The target is a DUF4288 domain-containing protein.

Target sequence: MSDRLSLSIFTIEVDGKPTLAFEAKRYSEAEAICGDEELRAKLSLLKSGDVTICGDNALLDVRLARPDEAAFYRQAAEASQSNDDLLLVYLVELDGPEDQQTE

Starting binder sequence: SRIRRHRFRLRDRDVEVRYDLDEPRGLRITVGPPPDAPGDRISQFRVRFYARVPAERLLGDPEAVERFFREVAAVGLVLRRHAAAQRQ

All structures and effects of sequence changes described here are inferred from computational predictions rather than measured.

Engineered into the starting binder, F68V and R87T are predicted to loosen binding greatly. F68, on the binder's helix 2, rests against target L46, L94, G96 and P97. Valine reaches only G96 and P97, and binder L58 also loses its contact with target P97. Position 87 makes no steady contact before or after, so the likelier cause is that valine fills too little of the ring's space.

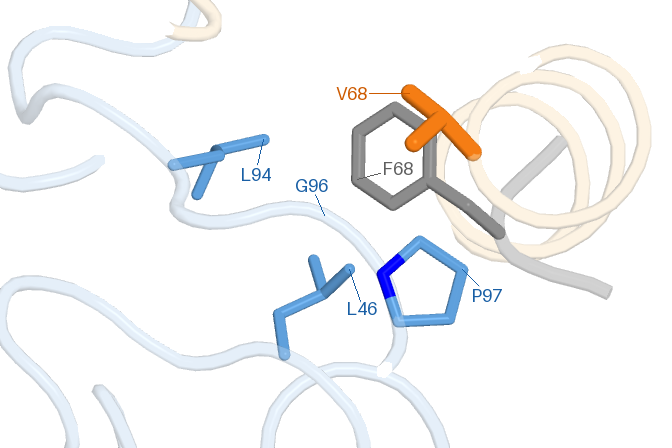
F68V beside target L46, L94, G96 and P97, with the old side chain gray, the new one orange and target residues blue. In every panel, a dashed line is a polar contact in that particular model; a bond that most other predictions lack is treated as absent in the text.

For the design carrying L58F and L79A, the predicted verdict is an equivalent binder. On helix 1, F58 meets target P97 as leucine does, and on helix 2, A79 still touches target I33 and L88. Binder strand 4 gives up some contacts with target D85 and L86 at no evident net cost. The starting binder remains the current lead.

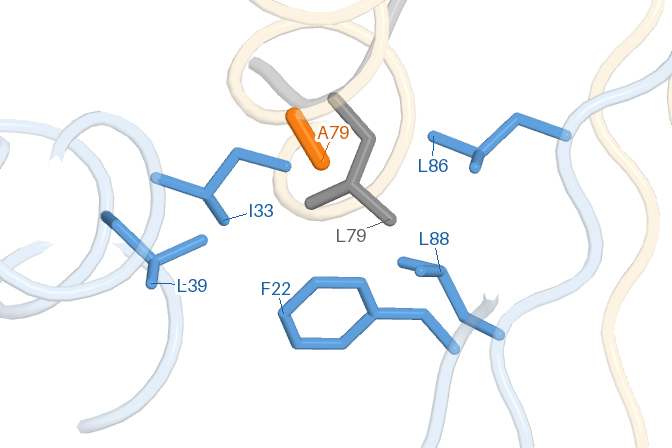
L79A among target F22, I33, L39, L86 and L88.

In terms of predicted binding, F49M with P54F makes the binder far inferior to the current lead. In the lead, F49 on strand 4 lies against target L88 and Y90, and P54 in the following loop touches target E93. The new design cannot be placed reliably on the target, so its contacts offer no explanation. Losing proline's rigidity may unsettle the loop, but neither replacement is tested alone.

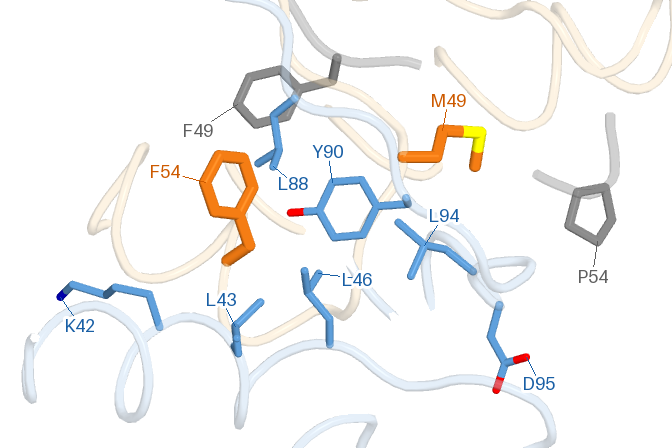
F49M and P54F laid onto the earlier design's pose, near target L46, L88, Y90 and L94.

Next come Y50M and R67H, and the predicted call is little change in binding. Y50, on strand 4, contacts target F72, A76 and V89. Methionine loses F72 but keeps the others, along with the backbone hydrogen bonds to target L88 and Y90, which need no particular side chain. On helix 2, R67 only grazes the target, so histidine has little to lose. Neither replacement is kept.

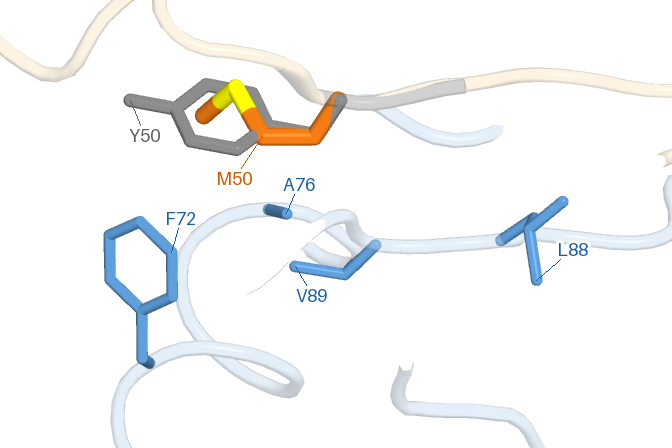
Y50M with target F72, A76, L88 and V89.

Built into the current lead, F49W and A64M are expected to preserve binding. The larger ring of W49 sits on the same target residues, L88 and Y90. M64 on helix 2 turns a glancing contact with target E98 into a steady one, while binder R46 loses its salt bridge to target D85. With no net gain, the lead stands.

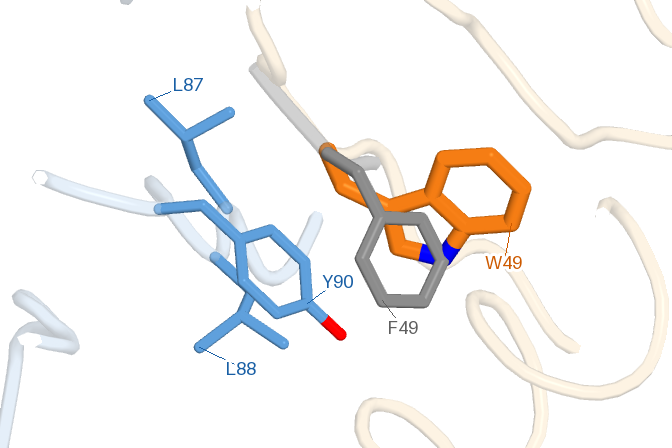
F49W beside target L87, L88 and Y90.

For F45L with V72I, the computed verdict is an improved binder. F45, in the loop before strand 4, only brushes target D84, whereas leucine settles against target L86. On helix 2, V72 hardly reaches target L46 and Y90. Isoleucine, one carbon larger, packs against target Y90 and L94, and its backbone hydrogen-bonds to Y90. Binder R41 also gains a salt bridge to target D84. Closer hydrophobic packing at either site could explain the gain, and both replacements are carried forward as the current lead.

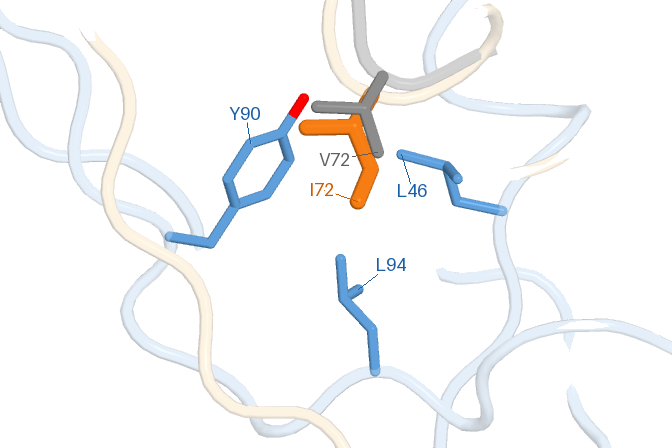
V72I among target L46, Y90 and L94.

As modelled, Y50M with R81Q leaves the binder inferior to the current lead. M50 again loses target F72, and glutamine on helix 2 gives up the salt bridges from R81 to target D36 and E38. Since Y50M is tolerated in an earlier design, removing the positive charge beside this acidic patch is the more probable cause.

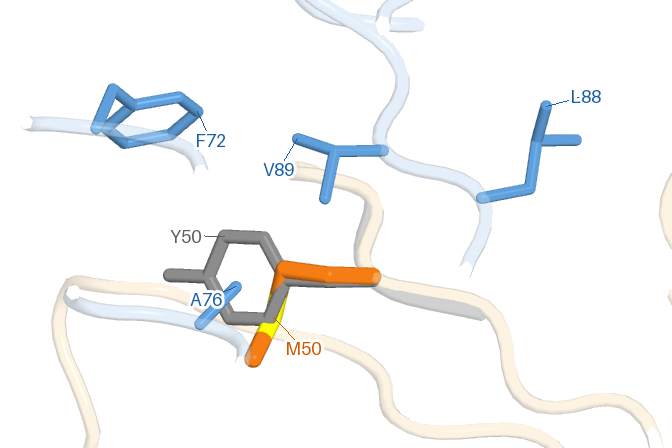
Y50M near target F72, A76, L88 and V89.

Turning to R48K and Y50I, both on strand 4, the prediction is reduced binding. Lysine forms a salt bridge with target D85 but loses arginine's hydrogen bond and packing with target S80. I50 no longer reaches target F72, and neither does binder R52. The backbone pairing survives, so the cost may lie in these side-chain losses taken together.

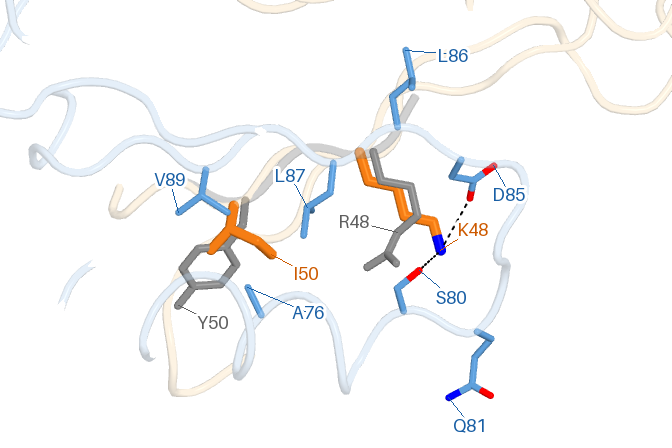
R48K and Y50I with target A76, S80, D85 and V89.

Introducing A64I and F68A into the current lead is predicted to weaken binding sharply. I64 spreads over target P97, E98 and D99, while A68 keeps target G96 and P97 but loses L46 and L94. As with valine, a small side chain at binder position 68 appears costly, and extra contact along the target's loop does not compensate.

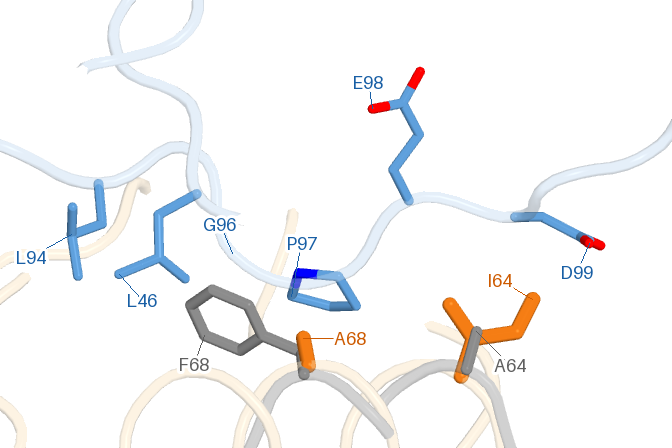
F68A and A64I beside target L46, L94 and G96 through D99.

The design with R41G and R48N is, by prediction, an impaired binder. Glycine removes the salt bridge between the binder's loop and target D84, and may make that loop more flexible. N48 hydrogen-bonds to target D85 and retains the backbone pairing, but loses target S80. Either replacement could contribute.

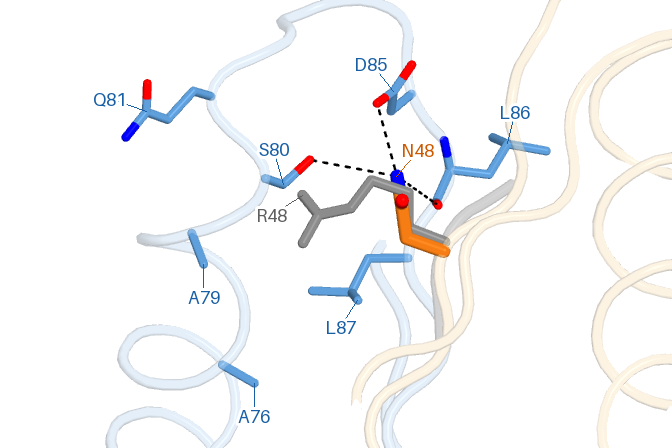
R48N near target S80, D85 and L86.

For expected binding, R57V with L79G places the design below the current lead. R57, on helix 1, hydrogen-bonds to the backbone of target D95 and P97, whereas valine can only lean on P97. G79 abandons target F22, I33 and L88, and binder L45 and V47 lose target L86. Given the earlier tolerance of alanine at 79, glycine's tendency to destabilize helices may matter more than its size, though the lost R57 bonds could also count.

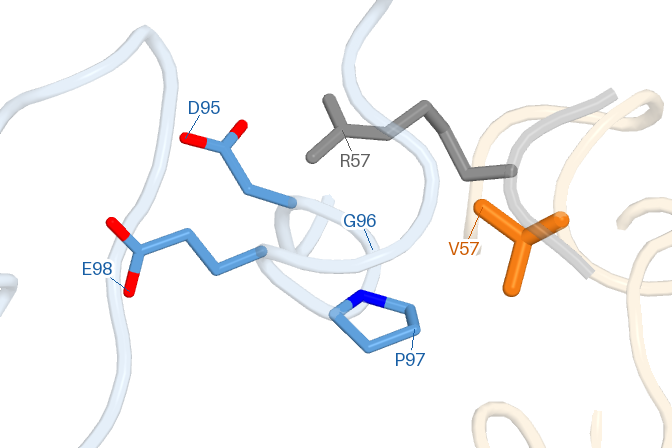
R57V beside target D95, G96, P97 and E98.

With F49I and A74E, the predicted call is greatly enhanced binding. In the current lead F49 contacts only target L88, while isoleucine, whose branched shape suits a strand, covers both L88 and Y90. On helix 2, E74 keeps alanine's contact with target K42 and brings a complementary charge, although it also lies near the negative target E38. These modest changes do not fully explain so large a gain, and the credit cannot be divided. Both replacements enter the current lead.

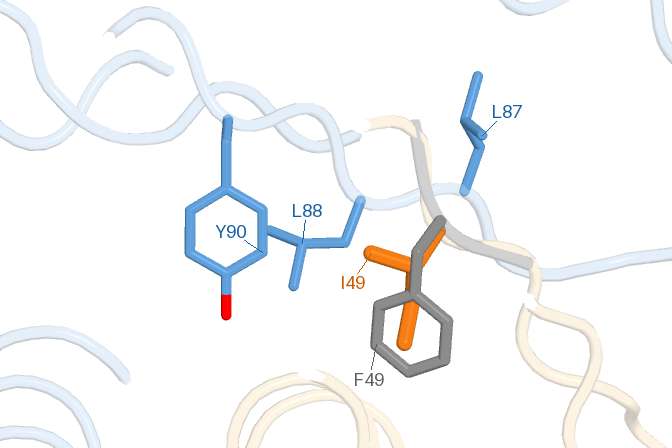
F49I with target L87, L88 and Y90.

Engineered into this new lead, Y50F and L79E leave modelled binding about the same. F50 retains all of tyrosine's contacts, suggesting that the hydroxyl is dispensable. E79 only skims target F22, I33 and L88, where leucine packs steadily. A charge is usually a poor match for such a nonpolar patch, and the contacts do not explain the tolerance. The lead is unchanged.

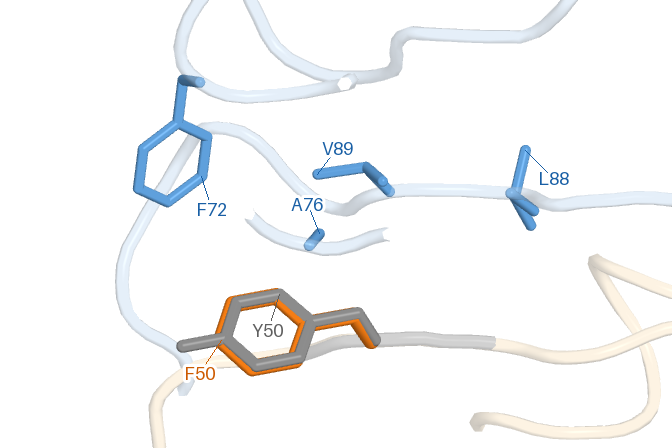
Y50F beside target F72, A76, L88 and V89.

For R48N with F68H, the computed verdict is an equivalent binder, and neither is kept. N48 trades its packing and salt bridge for a hydrogen bond to target D85, which casts some suspicion on R41G in the earlier pairing. H68 loses target L46 and L94 but hydrogen-bonds to the backbone of target D95. Histidine may retain enough bulk, or this lead may be more forgiving.

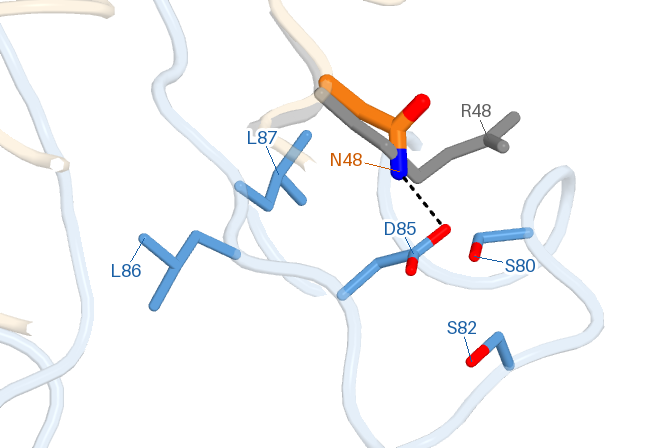
R48N among target S80, S82, D85, L86 and L87.

In predicted affinity, V65A with F68I is on par with the current lead, which stays. A65, on helix 2, nearly lets go of target P97, while neighboring binder A64 takes up contact there. I68 touches only target G96 and P97, just as valine and alanine do. Losing target L46 and L94 therefore cannot alone explain the earlier drops, and side-chain size or the lead's other replacements probably matter.

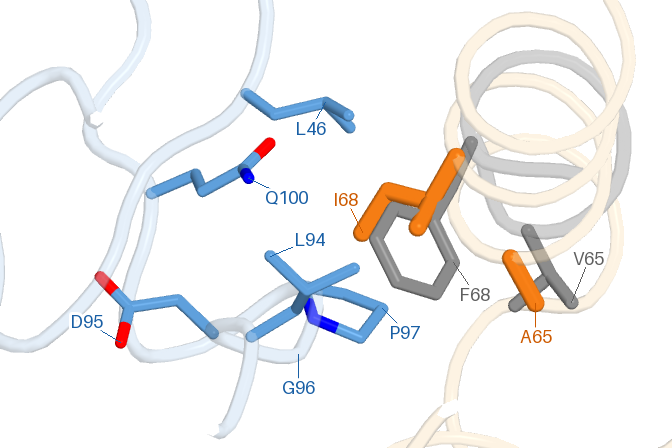
F68I and V65A near target L46, L94, G96 and P97.

Consider R28I with R48N, where the prediction is essentially unchanged binding. On strand 3, R28 donates a hydrogen bond to the backbone of target A76, whereas isoleucine rests on target A79 and S80. N48 keeps target S80 and replaces the salt bridge to target D85 with a hydrogen bond. These look like even exchanges, and neither is carried forward.

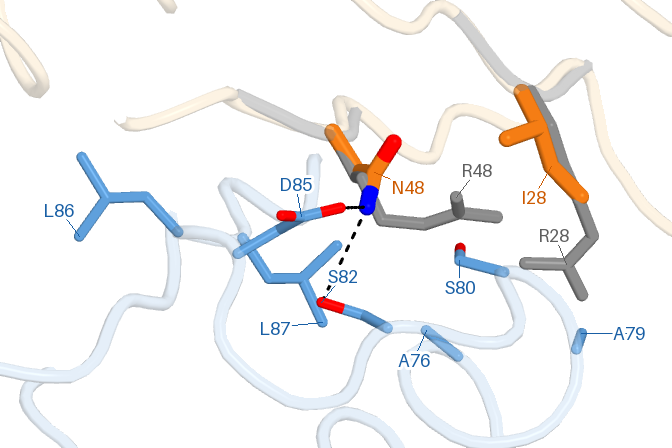
R48N and R28I with target A76, A79, S80 and D85.

Added to the current lead, Y50F and A84L are expected to maintain binding. The ring of F50 again covers target F72, A76 and V89. Binder position 84, on helix 2, has no lasting target contact as either alanine or leucine, so the extra hydrophobic surface seems to go unused. The lead holds.

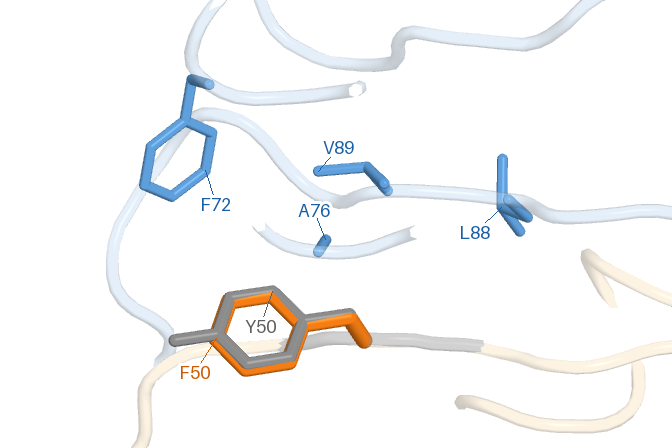
Y50F among target F72, A76, L88 and V89.

The R11M and R87K design is predicted to be a comparable binder and is not adopted. Methionine removes a positive charge from a binder loop near target K42, and binder E74 now forms a salt bridge with that lysine. On helix 2, however, K87 loses the salt bridge that R87 makes with target E29 in this lead. The electrostatic changes may cancel, or each may be small.

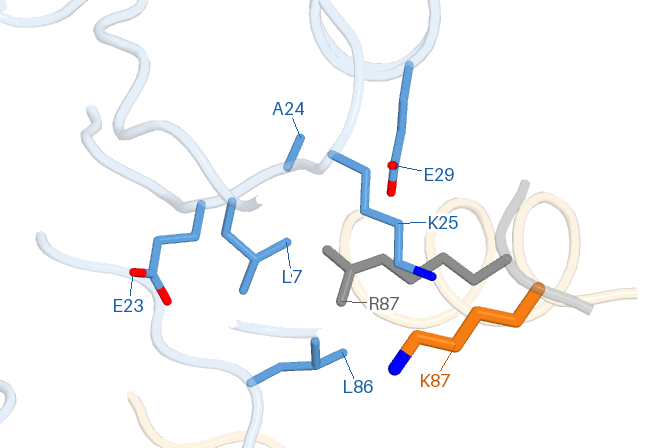
R87K near target E23, K25 and E29.

In terms of computed binding, F68I with H82L leaves the binder level with the current lead. I68 again keeps only target G96 and P97. On helix 2, L82 still contacts target I33 and D36, but lacks histidine's contact with target A32 and its hydrogen bond to D36. Close approaches between like charges at binder R11 and E74 also disappear, perhaps offsetting those losses. Neither replacement is kept.

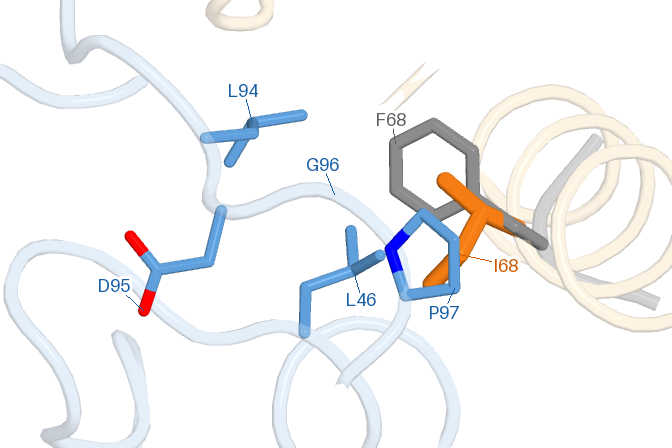
F68I beside target L46, L94, D95, G96 and P97.

The best design overall carries F45L, F49I, V72I and A74E. Its interface is modelled with confidence, and it is predicted to bind far better than the start.

Final binder sequence: SRIRRHRFRLRDRDVEVRYDLDEPRGLRITVGPPPDAPGDRISQLRVRIYARVPAERLLGDPEAVERFFREIAEVGLVLRRHAAAQRQ

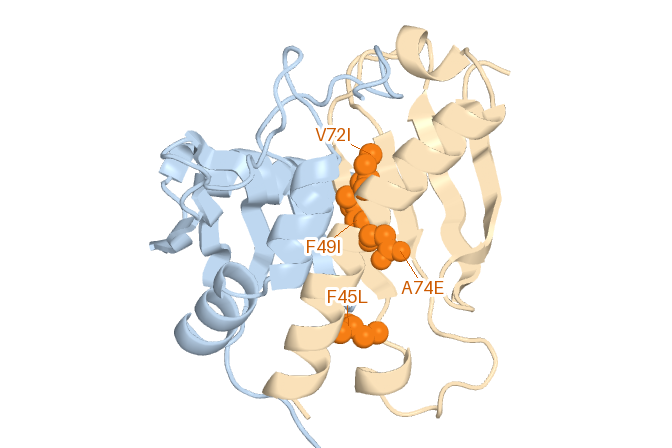
The whole final complex, with the target pale blue, the binder pale orange and side chains that differ from the start as orange spheres.

Against this target, the predictions favor a binder that pairs the backbone of strand 4 with target L86, L88 and Y90 and lays helix 2 across the adjoining surface. They favor aliphatic side chains near that target strand, namely binder L45, I49 and I72, together with E74 beside target K42, although these gains come in pairs. Arginine appears preferable at binder position 81, facing target D36 and E38, and possibly at 41 and 57. Binder position 68 appears to want bulk, with phenylalanine reaching furthest and histidine or isoleucine tolerated in the best design. Binder position 50 accepts tyrosine, phenylalanine or, in the starting design, methionine, while 48 can take asparagine in the best design.

Keeping in mind that every replacement has a partner, the predictions argue against valine or alanine at binder position 68, glycine at 41 or 79, removing the charge at 81, and the combinations R48K with Y50I and F49M with P54F.